# An antibody Fv against a winged helix-turn-helix domain

The target, a winged helix-turn-helix domain-containing protein from Colwelliaceae: MSLQRHKGKQQVTVMGSLSICKGSRQVKVDKQEVNLTSLEFNLLTLLMKHSPELLPRASIIKQLFHGAEHKQQVINIHISNLRKKLQHYSSGLSIQAMRGQGYYLVVEKSPL

The starting Fv: VH: EVKLQESGPSLVKPSQTLSLTCSVTGDSISLGYWSWIRQFPGNRLEYMGFVEYSGKAYYNPSLKSRISITRDTSKNQYYLDLNSVTTEDTAVYYCANSLLEYWGQGTTVTVSS VL: DIELTQSPATLSVTPGNSVSISCRASQSPTNSYLRNFLFWYQQKSHESPRLLIKYLTRLQSGIPSRFSGSGSGTDFTLSINSVETEDLAVYFCQQMYDEYTTFGGGTKLEIK

Folding the sequences together gives this model.
């Protein structure tokens, strides 16, 4: 009854110049669509949920890899790829690392 | 729920090596990072260092020449070795998980002749 | 290196009154994104520290809402509204900075 009205509602999360519609999994910077892999999208969403707090590596494994500990070897690669895309599209977001502990997403400081 | 438990000797002689074990249940020490903290008489806390998921350790510069933090993932344990102790190393020693949300109960170590 | 100075060293309060505990950093972190990485702990007699406040203002799960954190720059505050007798403890601030961290010297809260 009421559920059909909720499904017509767009949920858009904005951070920096980046916007995400979680229902459609569409990511944009301004009007330009950003193509993320499914993993990159889930990682970005998790970083945004925790921002500006540290997202521990253990949380990435538990939430995105269902506790598969061998996937720790590739987290840095996925972060690097996501970071490159955020920079390429001028999202205004920065993925910071706390060495050996995890990552956190912040809005880049403007000099002005 | 993560639980941490320190174990080791309560008395160590000056110039010896203090060796402690942290036994972890409820989480894998192969995930995240795992810390040692100590508390001196008079309540002052000192962060000693941590071991990360890869097994690499990072140390407080004030302890760098004397400290070693290692782990055994098969036992789900990680370890503190502090060399060349003096009476100034008398403290309660804690292990703790990532972001220091869960602490062990602490173990009192006295350095005395 | 960043030193955290807490004041007062001891604070005595009647139950029902409110108190504030100060923590001052000797300098801001070089990486300005880390300035929100300030945490508060409670330590009751013969217990290990318990996390109260994370990331400057966020209340840890299971902690009563009478506890709150605030601050900016190098000056930070833990507030306890309507102190209860169970709040007898030593309180510590902690600033997380890269691969190691420092703690404040502690503030002992005594109940009249």
């Amino acid at each position: 009854m009421s559920l059909q009205r909720h499904k017509g509602k767009q949920q858009v999360t904005v951070m920096g110049s980046l916007s995400i519609c979680k229902g459609s999994r569409q990511v944009k910077v301004d009007k330009q669509e950003v193509n993320l892999t499914s993993l990159e999208f889930n990682l970005l969403t998790l970083l945004m949920k925790h921002s500006p707090e540290l997202l521990p590596r253990a949380s990435i494994i538990k939430q995105l890899f269902h506790g598969a500990e061998h996937k720790q070897q590739v987290i840095n690669i996925h972060i690097s790829n996501l970071r490159k895309k955020l920079q390429h599209y001028s999202s205004g977001l920065s993925i910071q690392a706390m060495r050996g502990q995890g990552y956190y997403l912040v809005v880049e400081k403007s000099p002005l | 729920e993560v639980k941490l438990q320190e174990s080791g000797p309560s008395l160590v002689k000056p110039s010896q090596t203090l060796s402690l074990t942290c036994s972890v249940t409820g989480d894998s020490i192969s995930l995240g990072y795992w810390s040692w903290i100590r508390q001196f008489p008079g309540n002052r806390l000192e962060y000693m260092g941590f071991v990360e998921y890869s097994g690499k350790a990072y140390y407080n510069p004030s302890l760098k020449s004397r400290i070693s933090i290692t782990r055994d993932t098969s036992k789900n344990q990680y370890y503190l070795d502090l060399n060349s102790v003096t009476t100034e190393d008398t403290a309660v020693y804690y292990c703790a998980n990532s972001l220091l949300e869960y602490w062990g109960q602490g173990t009192t170590v006295t350095v005395s002749s | 290196d960043i030193e955290l100075t807490q004041s007062p060293a001891t604070l005595s309060v009647t139950p029902g009154n409110s108190v504030s505990i100060s923590c001052r950093a000797s300098q801001s972190p070089t990486n300005s994104y880390l300035r929100n990485f300030l945490f508060w702990y409670q330590q009751k007699s013969h217990e290990s520290p318990r996390l109260l406040i994370k990331y400057l203002t966020r209340l840890q799960s299971g902690i009563p809402s009478r506890f709150s954190g605030s601050g900016s720059g190098t000056d930070f505050t833990l507030s306890i509204n309507s102190v209860e007798t169970e709040d007898l403890a030593v309180y510590f601030c902690q600033q997380m900075y890269d691969e190691y961290t420092t703690f404040g010297g502690g503030t002992k809260l005594e109940i009249k």

The heavy chain (HC) met the target's helical residues around Lys62 and Gln72 and the stretch from Arg99 to Gln101. The light chain (LC) covered loop residues Glu53 and Leu54 and strand residues Met98, Tyr104 and Val106. Numbering is sequential along each chain, not by an antibody scheme, and residues without an HC or LC label are the target's.

Every structure and binding outcome here was computed, not measured.

## The heavy-chain loops

The first mutant was HC D27N/E52P/Y58D. HC Asp27 in CDR-H1 formed a salt bridge with Lys62, while in CDR-H2, HC Glu52 lay against Gly100 and HC Tyr58 against Arg99. Scoring suggested poorer binding than for the starting design, which remained the running best. HC Asp58 paired with Arg99, but the neutral HC Asn27 lost Lys62 and the proline only grazed Gly100. The new salt bridge apparently could not repay those losses.

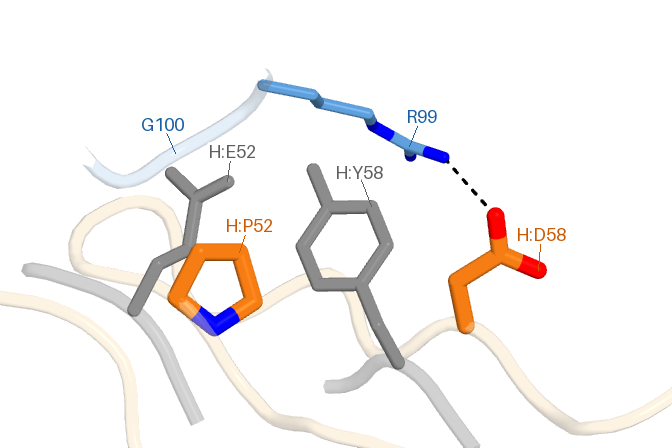
HC Y58D/E52P near Arg99 and Gly100, with old side chains gray, new ones orange and target residues blue. Each close-up shows one of several predicted models, with close polar atoms joined by dashes; the description keeps to bonds found in a majority of the models.

HC L31W/E52N/K56E changed HC Leu31, nestled among Ala58, Ile61, Lys62, Glu69 and Gln72, along with the Gly100 contact and HC Lys56, which had no steady partner. The predicted verdict was destabilizing for binding. HC Asn52 hydrogen-bonded to the Gly100 backbone, but the tryptophan missed Gln72, and HC Ser28 and HC Ser30 lost their hydrogen bonds to Glu69 and Gln72. The bulky indole may have displaced CDR-H1.

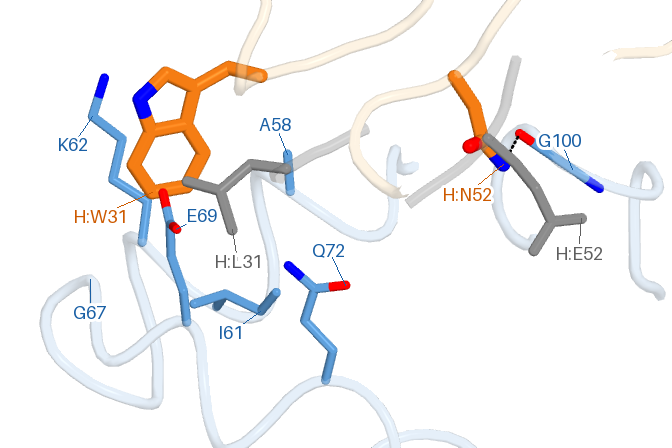
HC L31W/E52N with Ala58, Ile61, Lys62, Glu69, Gln72 and Gly100.

## Around Met98 and its neighbors

LC T30G/M96P replaced LC Thr30, which had no lasting contact, and LC Met96, which rested on Met98 from CDR-L3. When the pair was introduced, predicted binding declined sharply, and no reliable docking emerged. Proline may have removed hydrophobic packing and strained CDR-L3, while glycine may have loosened CDR-L1.

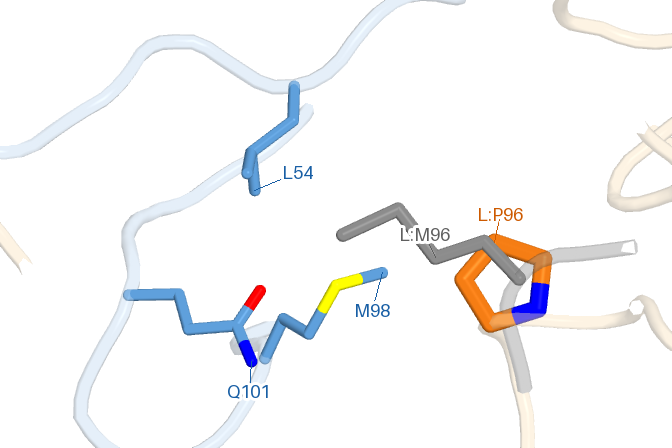
LC M96P beside Leu54, Met98 and Gln101.

In LC R35P/N36H/D98N, all the original residues were peripheral. LC Arg35 had no steady partner, LC Asn36 brushed Pro52, and LC Asp98 skimmed Met98, Arg99 and Gln101. The mutant was predicted to perform far worse than the running best, and its placement was uncertain. Such light contacts did not explain the drop, though proline could have distorted CDR-L1.

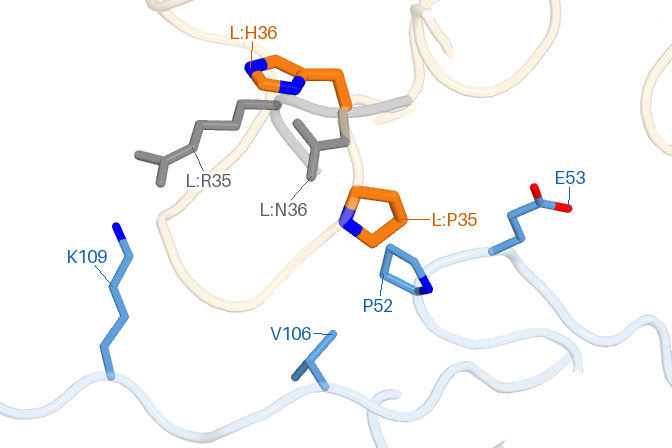
LC R35P/N36H laid onto the earlier design's pose, near Pro52, Glu53, Val106 and Lys109.

HC F50H/E52L was next combined with LC D98V. HC Phe50 packed against Gly100 and Gln101, HC Glu52 against Gly100, and LC Asp98 lay at the edge of the same stretch. Scoring suggested much poorer binding, with no dependable model of the complex. Exchanging two acids for hydrophobic groups near Arg99, while making the ring smaller and more polar, probably mismatched this surface.

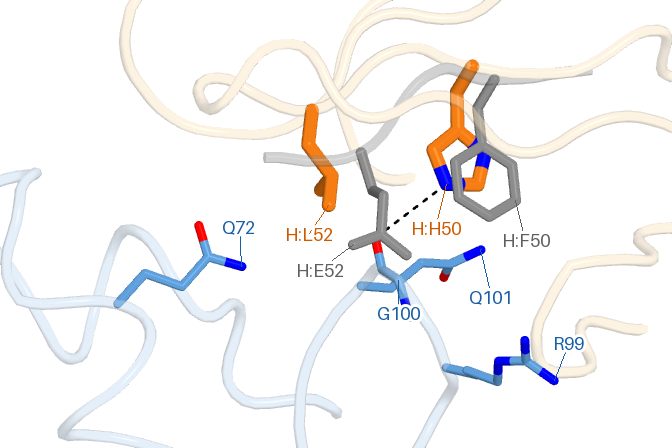
HC F50H/E52L with Gln72, Arg99, Gly100 and Gln101.

## CDR-H1 and the light-chain tyrosines

HC D27Y/Y33F with LC Y55I altered the Lys62 salt bridge and two tyrosines. HC Tyr33 packed against and hydrogen-bonded to Gln101. LC Tyr55, in CDR-L2, covered Glu53 and Leu54 and hydrogen-bonded to the Leu54 backbone. The computed verdict was strongly destabilizing, and the binding mode was unresolved. Each substitution removed a polar interaction, so the cost may have been cumulative.

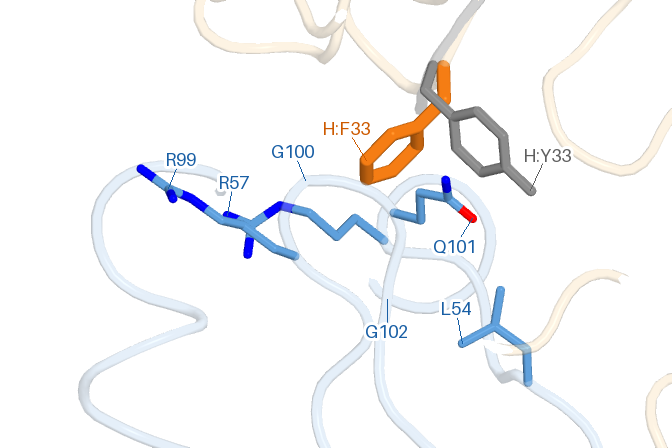
HC Y33F laid onto the earlier design's pose, near Leu54, Arg57, Gly100 and Gln101.

HC S28L/K56D with LC Y33R changed the serine bonded to Glu69, the unpartnered HC Lys56, and LC Tyr33, which lay on Tyr104 and Val106. With these introduced, predicted binding fell steeply and no convincing arrangement appeared. Leucine cannot replace a hydroxyl's hydrogen bond, and arginine may have suited the largely hydrophobic strand patch less than a ring did.

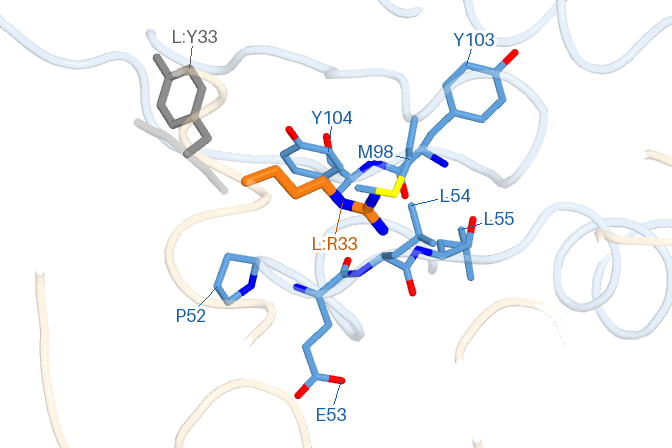
LC Y33R laid onto the earlier design's pose, near Leu54, Met98 and Tyr104.

HC D27R/S30T with LC Y33D revisited the Lys62 salt bridge and the ring on Tyr104 and Val106, and also changed HC Ser30, whose backbone bonded to Gln72. This mutant was expected to perform far worse than the running best and could not be placed reliably. Arginine would put a like charge beside Lys62, and aspartate offers little hydrophobic surface. Either could have contributed.

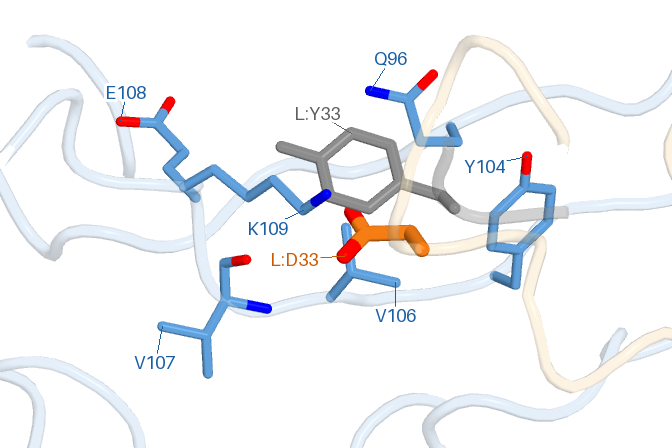
LC Y33D laid onto the earlier design's pose, near Gln96, Tyr104, Val106 and Glu108.

HC G32S with LC Y55H replaced a glycine that grazed Ala58 and Gln72, and the tyrosine on Glu53 and Leu54. Scoring suggested far poorer binding, again without a trustworthy complex. Histidine may have been too short to keep the Leu54 backbone bond, and serine may have restricted CDR-H1.

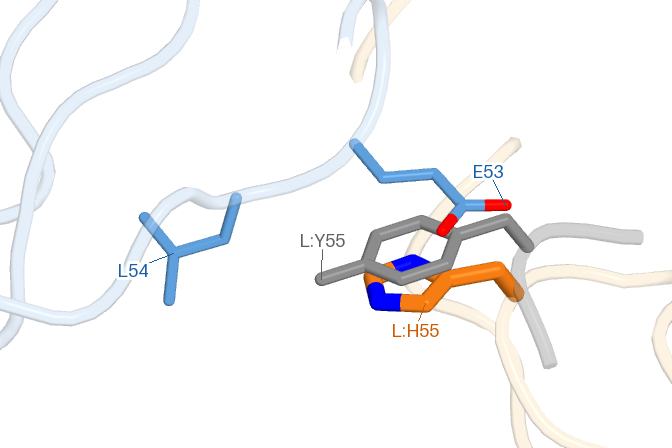
LC Y55H beside Glu53 and Leu54.

LC Y33V/Y55V exchanged the ring on Tyr104 and Val106, and the ring on Glu53 and Leu54, for small branched side chains. The predicted effect was destabilizing for binding. LC Val33 only brushed Val106, and LC Val55 met Pro52 and Glu53 but lost Leu54. Hydrophobicity alone seemed insufficient without tyrosine's reach.

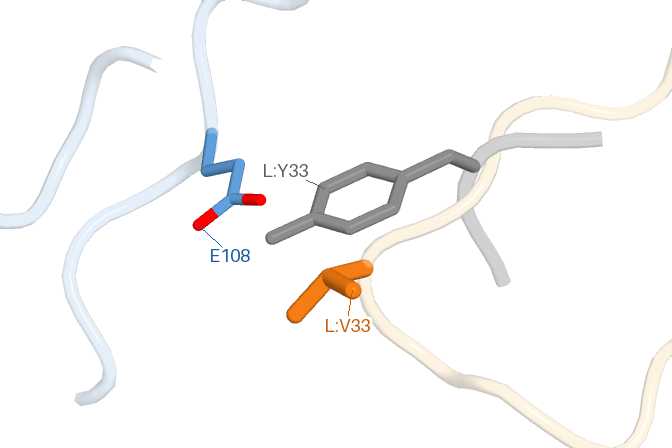
LC Y33V, with the old binder laid onto the new pose, near Glu108.

## CDR-L1 and the strand surface

LC T30P/N31K/N36R changed the non-contacting LC Thr30, LC Asn31, which hydrogen-bonded to Tyr104, and LC Asn36 at the fringe of Pro52. When these were introduced, predicted binding improved, and the mutant became the running best. LC Lys31 and LC Tyr33 now both hydrogen-bonded to Gln96, and LC Arg36 packed against Pro52, although LC Tyr55 lost its packing on Leu54. Longer side chains probably widened the footprint, and the proline, still without a partner, may have stiffened the loop.

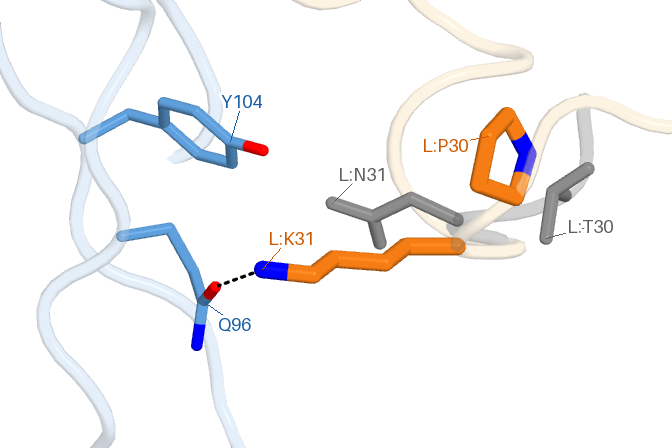
LC N31K/T30P with Gln96 and Tyr104.

HC Y33S with LC F37I/Y55H shrank the tyrosine on Gln101, the phenylalanine spanning Leu54, Met98 and Tyr104, and the tyrosine bonded to the Leu54 backbone. The mutant was predicted to perform worse than the running best. HC Ser33 found the Gly100 backbone, but LC Ile37 fell short of Tyr104, and LC His55 packed without the hydrogen bond. Despite new contacts nearby, HC Leu31 also slipped from Ala58 and Lys62, and LC Lys31 from Gln96. Smaller side chains seemed to fill the interface less well.

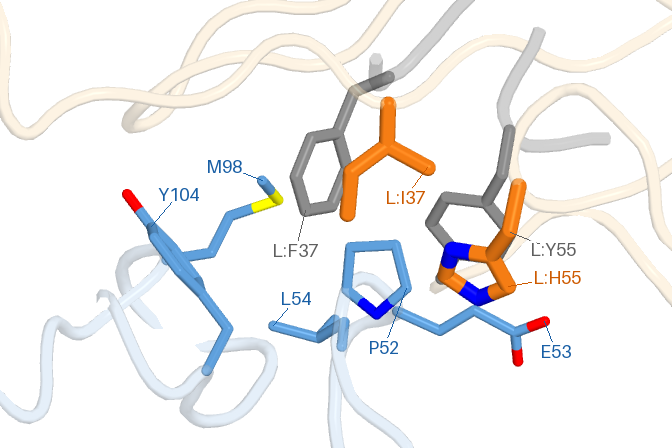
LC F37I/Y55H with Pro52, Glu53, Leu54, Met98 and Tyr104.

## Around Ala58 and Gly100

HC G32S/E52P paired two earlier substitutions, at the glycine skimming Ala58 and the glutamate against Gly100. Scoring suggested poorer binding. Both local contacts persisted, yet LC Lys31 lost Gln96 and LC Phe37 lost Leu54. Altered backbone preferences may have shifted the whole Fv, but the local contacts offered no explanation.

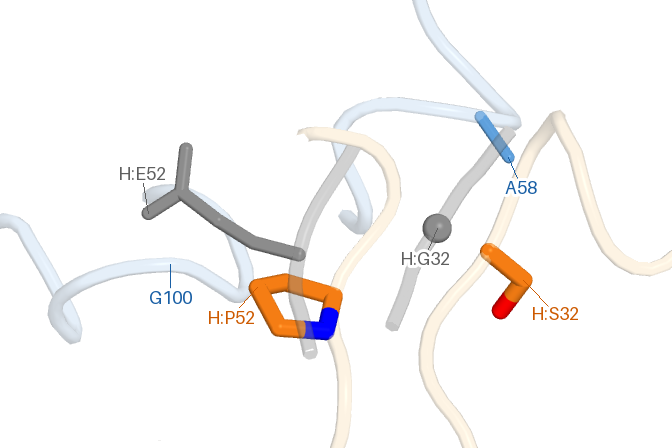
HC E52P/G32S beside Ala58 and Gly100.

HC Y33W/E52D enlarged the ring bonded to Gln101 and shortened the acid against Gly100. The computed verdict was stabilizing for binding, making this the running best. HC Trp33 gave up the hydrogen bond but spanned Leu54 and Gln101. HC Asp52 stayed on Gly100, where HC Tyr53 joined it. Broader packing apparently outweighed CDR-H1's lost contacts with Ala58 and Gln72, though neither substitution was tested alone.

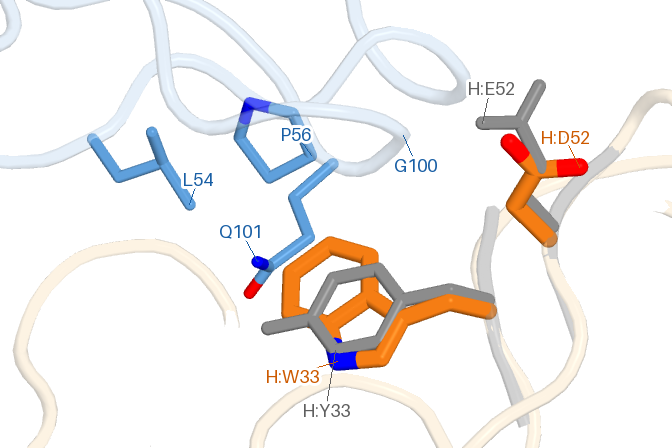
HC Y33W/E52D with Leu54, Pro56, Gly100 and Gln101.

HC S98G with LC R35A/Q60N changed residues in CDR-H3, CDR-L1 and CDR-L2 that had no steady target contact. With these in the running best, predicted binding improved, and they were kept. The new residues also lacked partners, but HC Leu31 regained Ala58 and formed a backbone-to-backbone hydrogen bond with it, while HC Trp33 reached Pro56. The benefit was presumably indirect, with smaller side chains letting the loops settle.

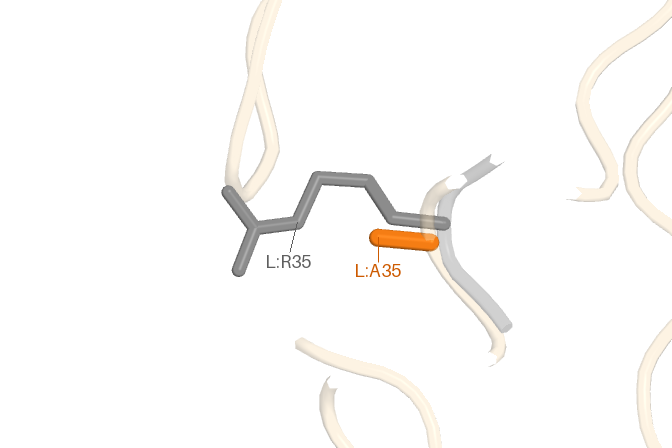
LC R35A, with no target residue close enough to be drawn.

## What the target wants from a binder

The best design carried HC Y33W/E52D/S98G and LC T30P/N31K/R35A/N36R/Q60N. It was predicted to bind far better than the start, with a confidently modelled interface.

Its sequence: VH: EVKLQESGPSLVKPSQTLSLTCSVTGDSISLGWWSWIRQFPGNRLEYMGFVDYSGKAYYNPSLKSRISITRDTSKNQYYLDLNSVTTEDTAVYYCANGLLEYWGQGTTVTVSS VL: DIELTQSPATLSVTPGNSVSISCRASQSPPKSYLARFLFWYQQKSHESPRLLIKYLTRLNSGIPSRFSGSGSGTDFTLSINSVETEDLAVYFCQQMYDEYTTFGGGTKLEIK

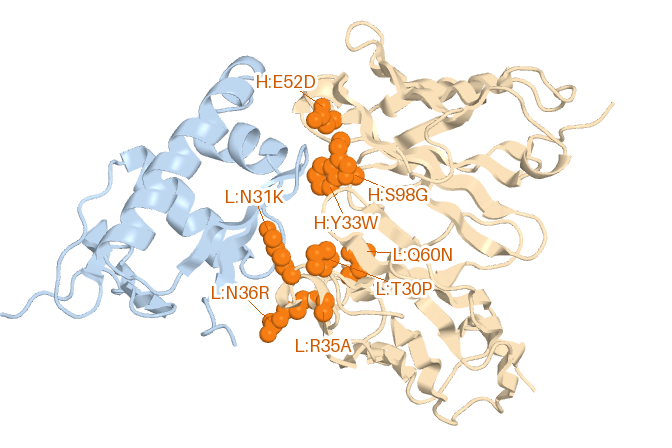
The whole final complex, with the target pale blue, the binder pale orange and side chains that differ from the start as orange spheres.

Because substitutions came in groups, each positional preference is an inference. The predictions favored large aromatic side chains across the center: HC Trp33 over Leu54, Pro56 and Gln101, LC Phe37 over Leu54, Met98 and Tyr104, LC Tyr33 on Tyr104 and Val106, and LC Tyr55 at Glu53 and the Leu54 backbone. HC Phe50 on Gln101 and LC Met96 on Met98 completed this packing.

At the helices, the favored design kept HC Leu31 for hydrophobic packing, HC Asp27 opposite Lys62 and the HC Ser28 hydroxyl for Glu69. It also had a short acid, HC Asp52, beside Gly100, and long side chains, LC Lys31 and LC Arg36, reaching Gln96 and Pro52. HC Tyr53 on Arg57 and the salt bridges from LC Arg58 to Glu53 and LC Glu99 to Arg99 were present but never varied.

The predictions disfavored mutants that shrank the central rings, charged LC position 33, or removed the acid at HC position 27 or 52. Tryptophan at HC 31, serine at HC 32 and proline at LC 35 or 96 likewise appeared only in mutants predicted to bind worse.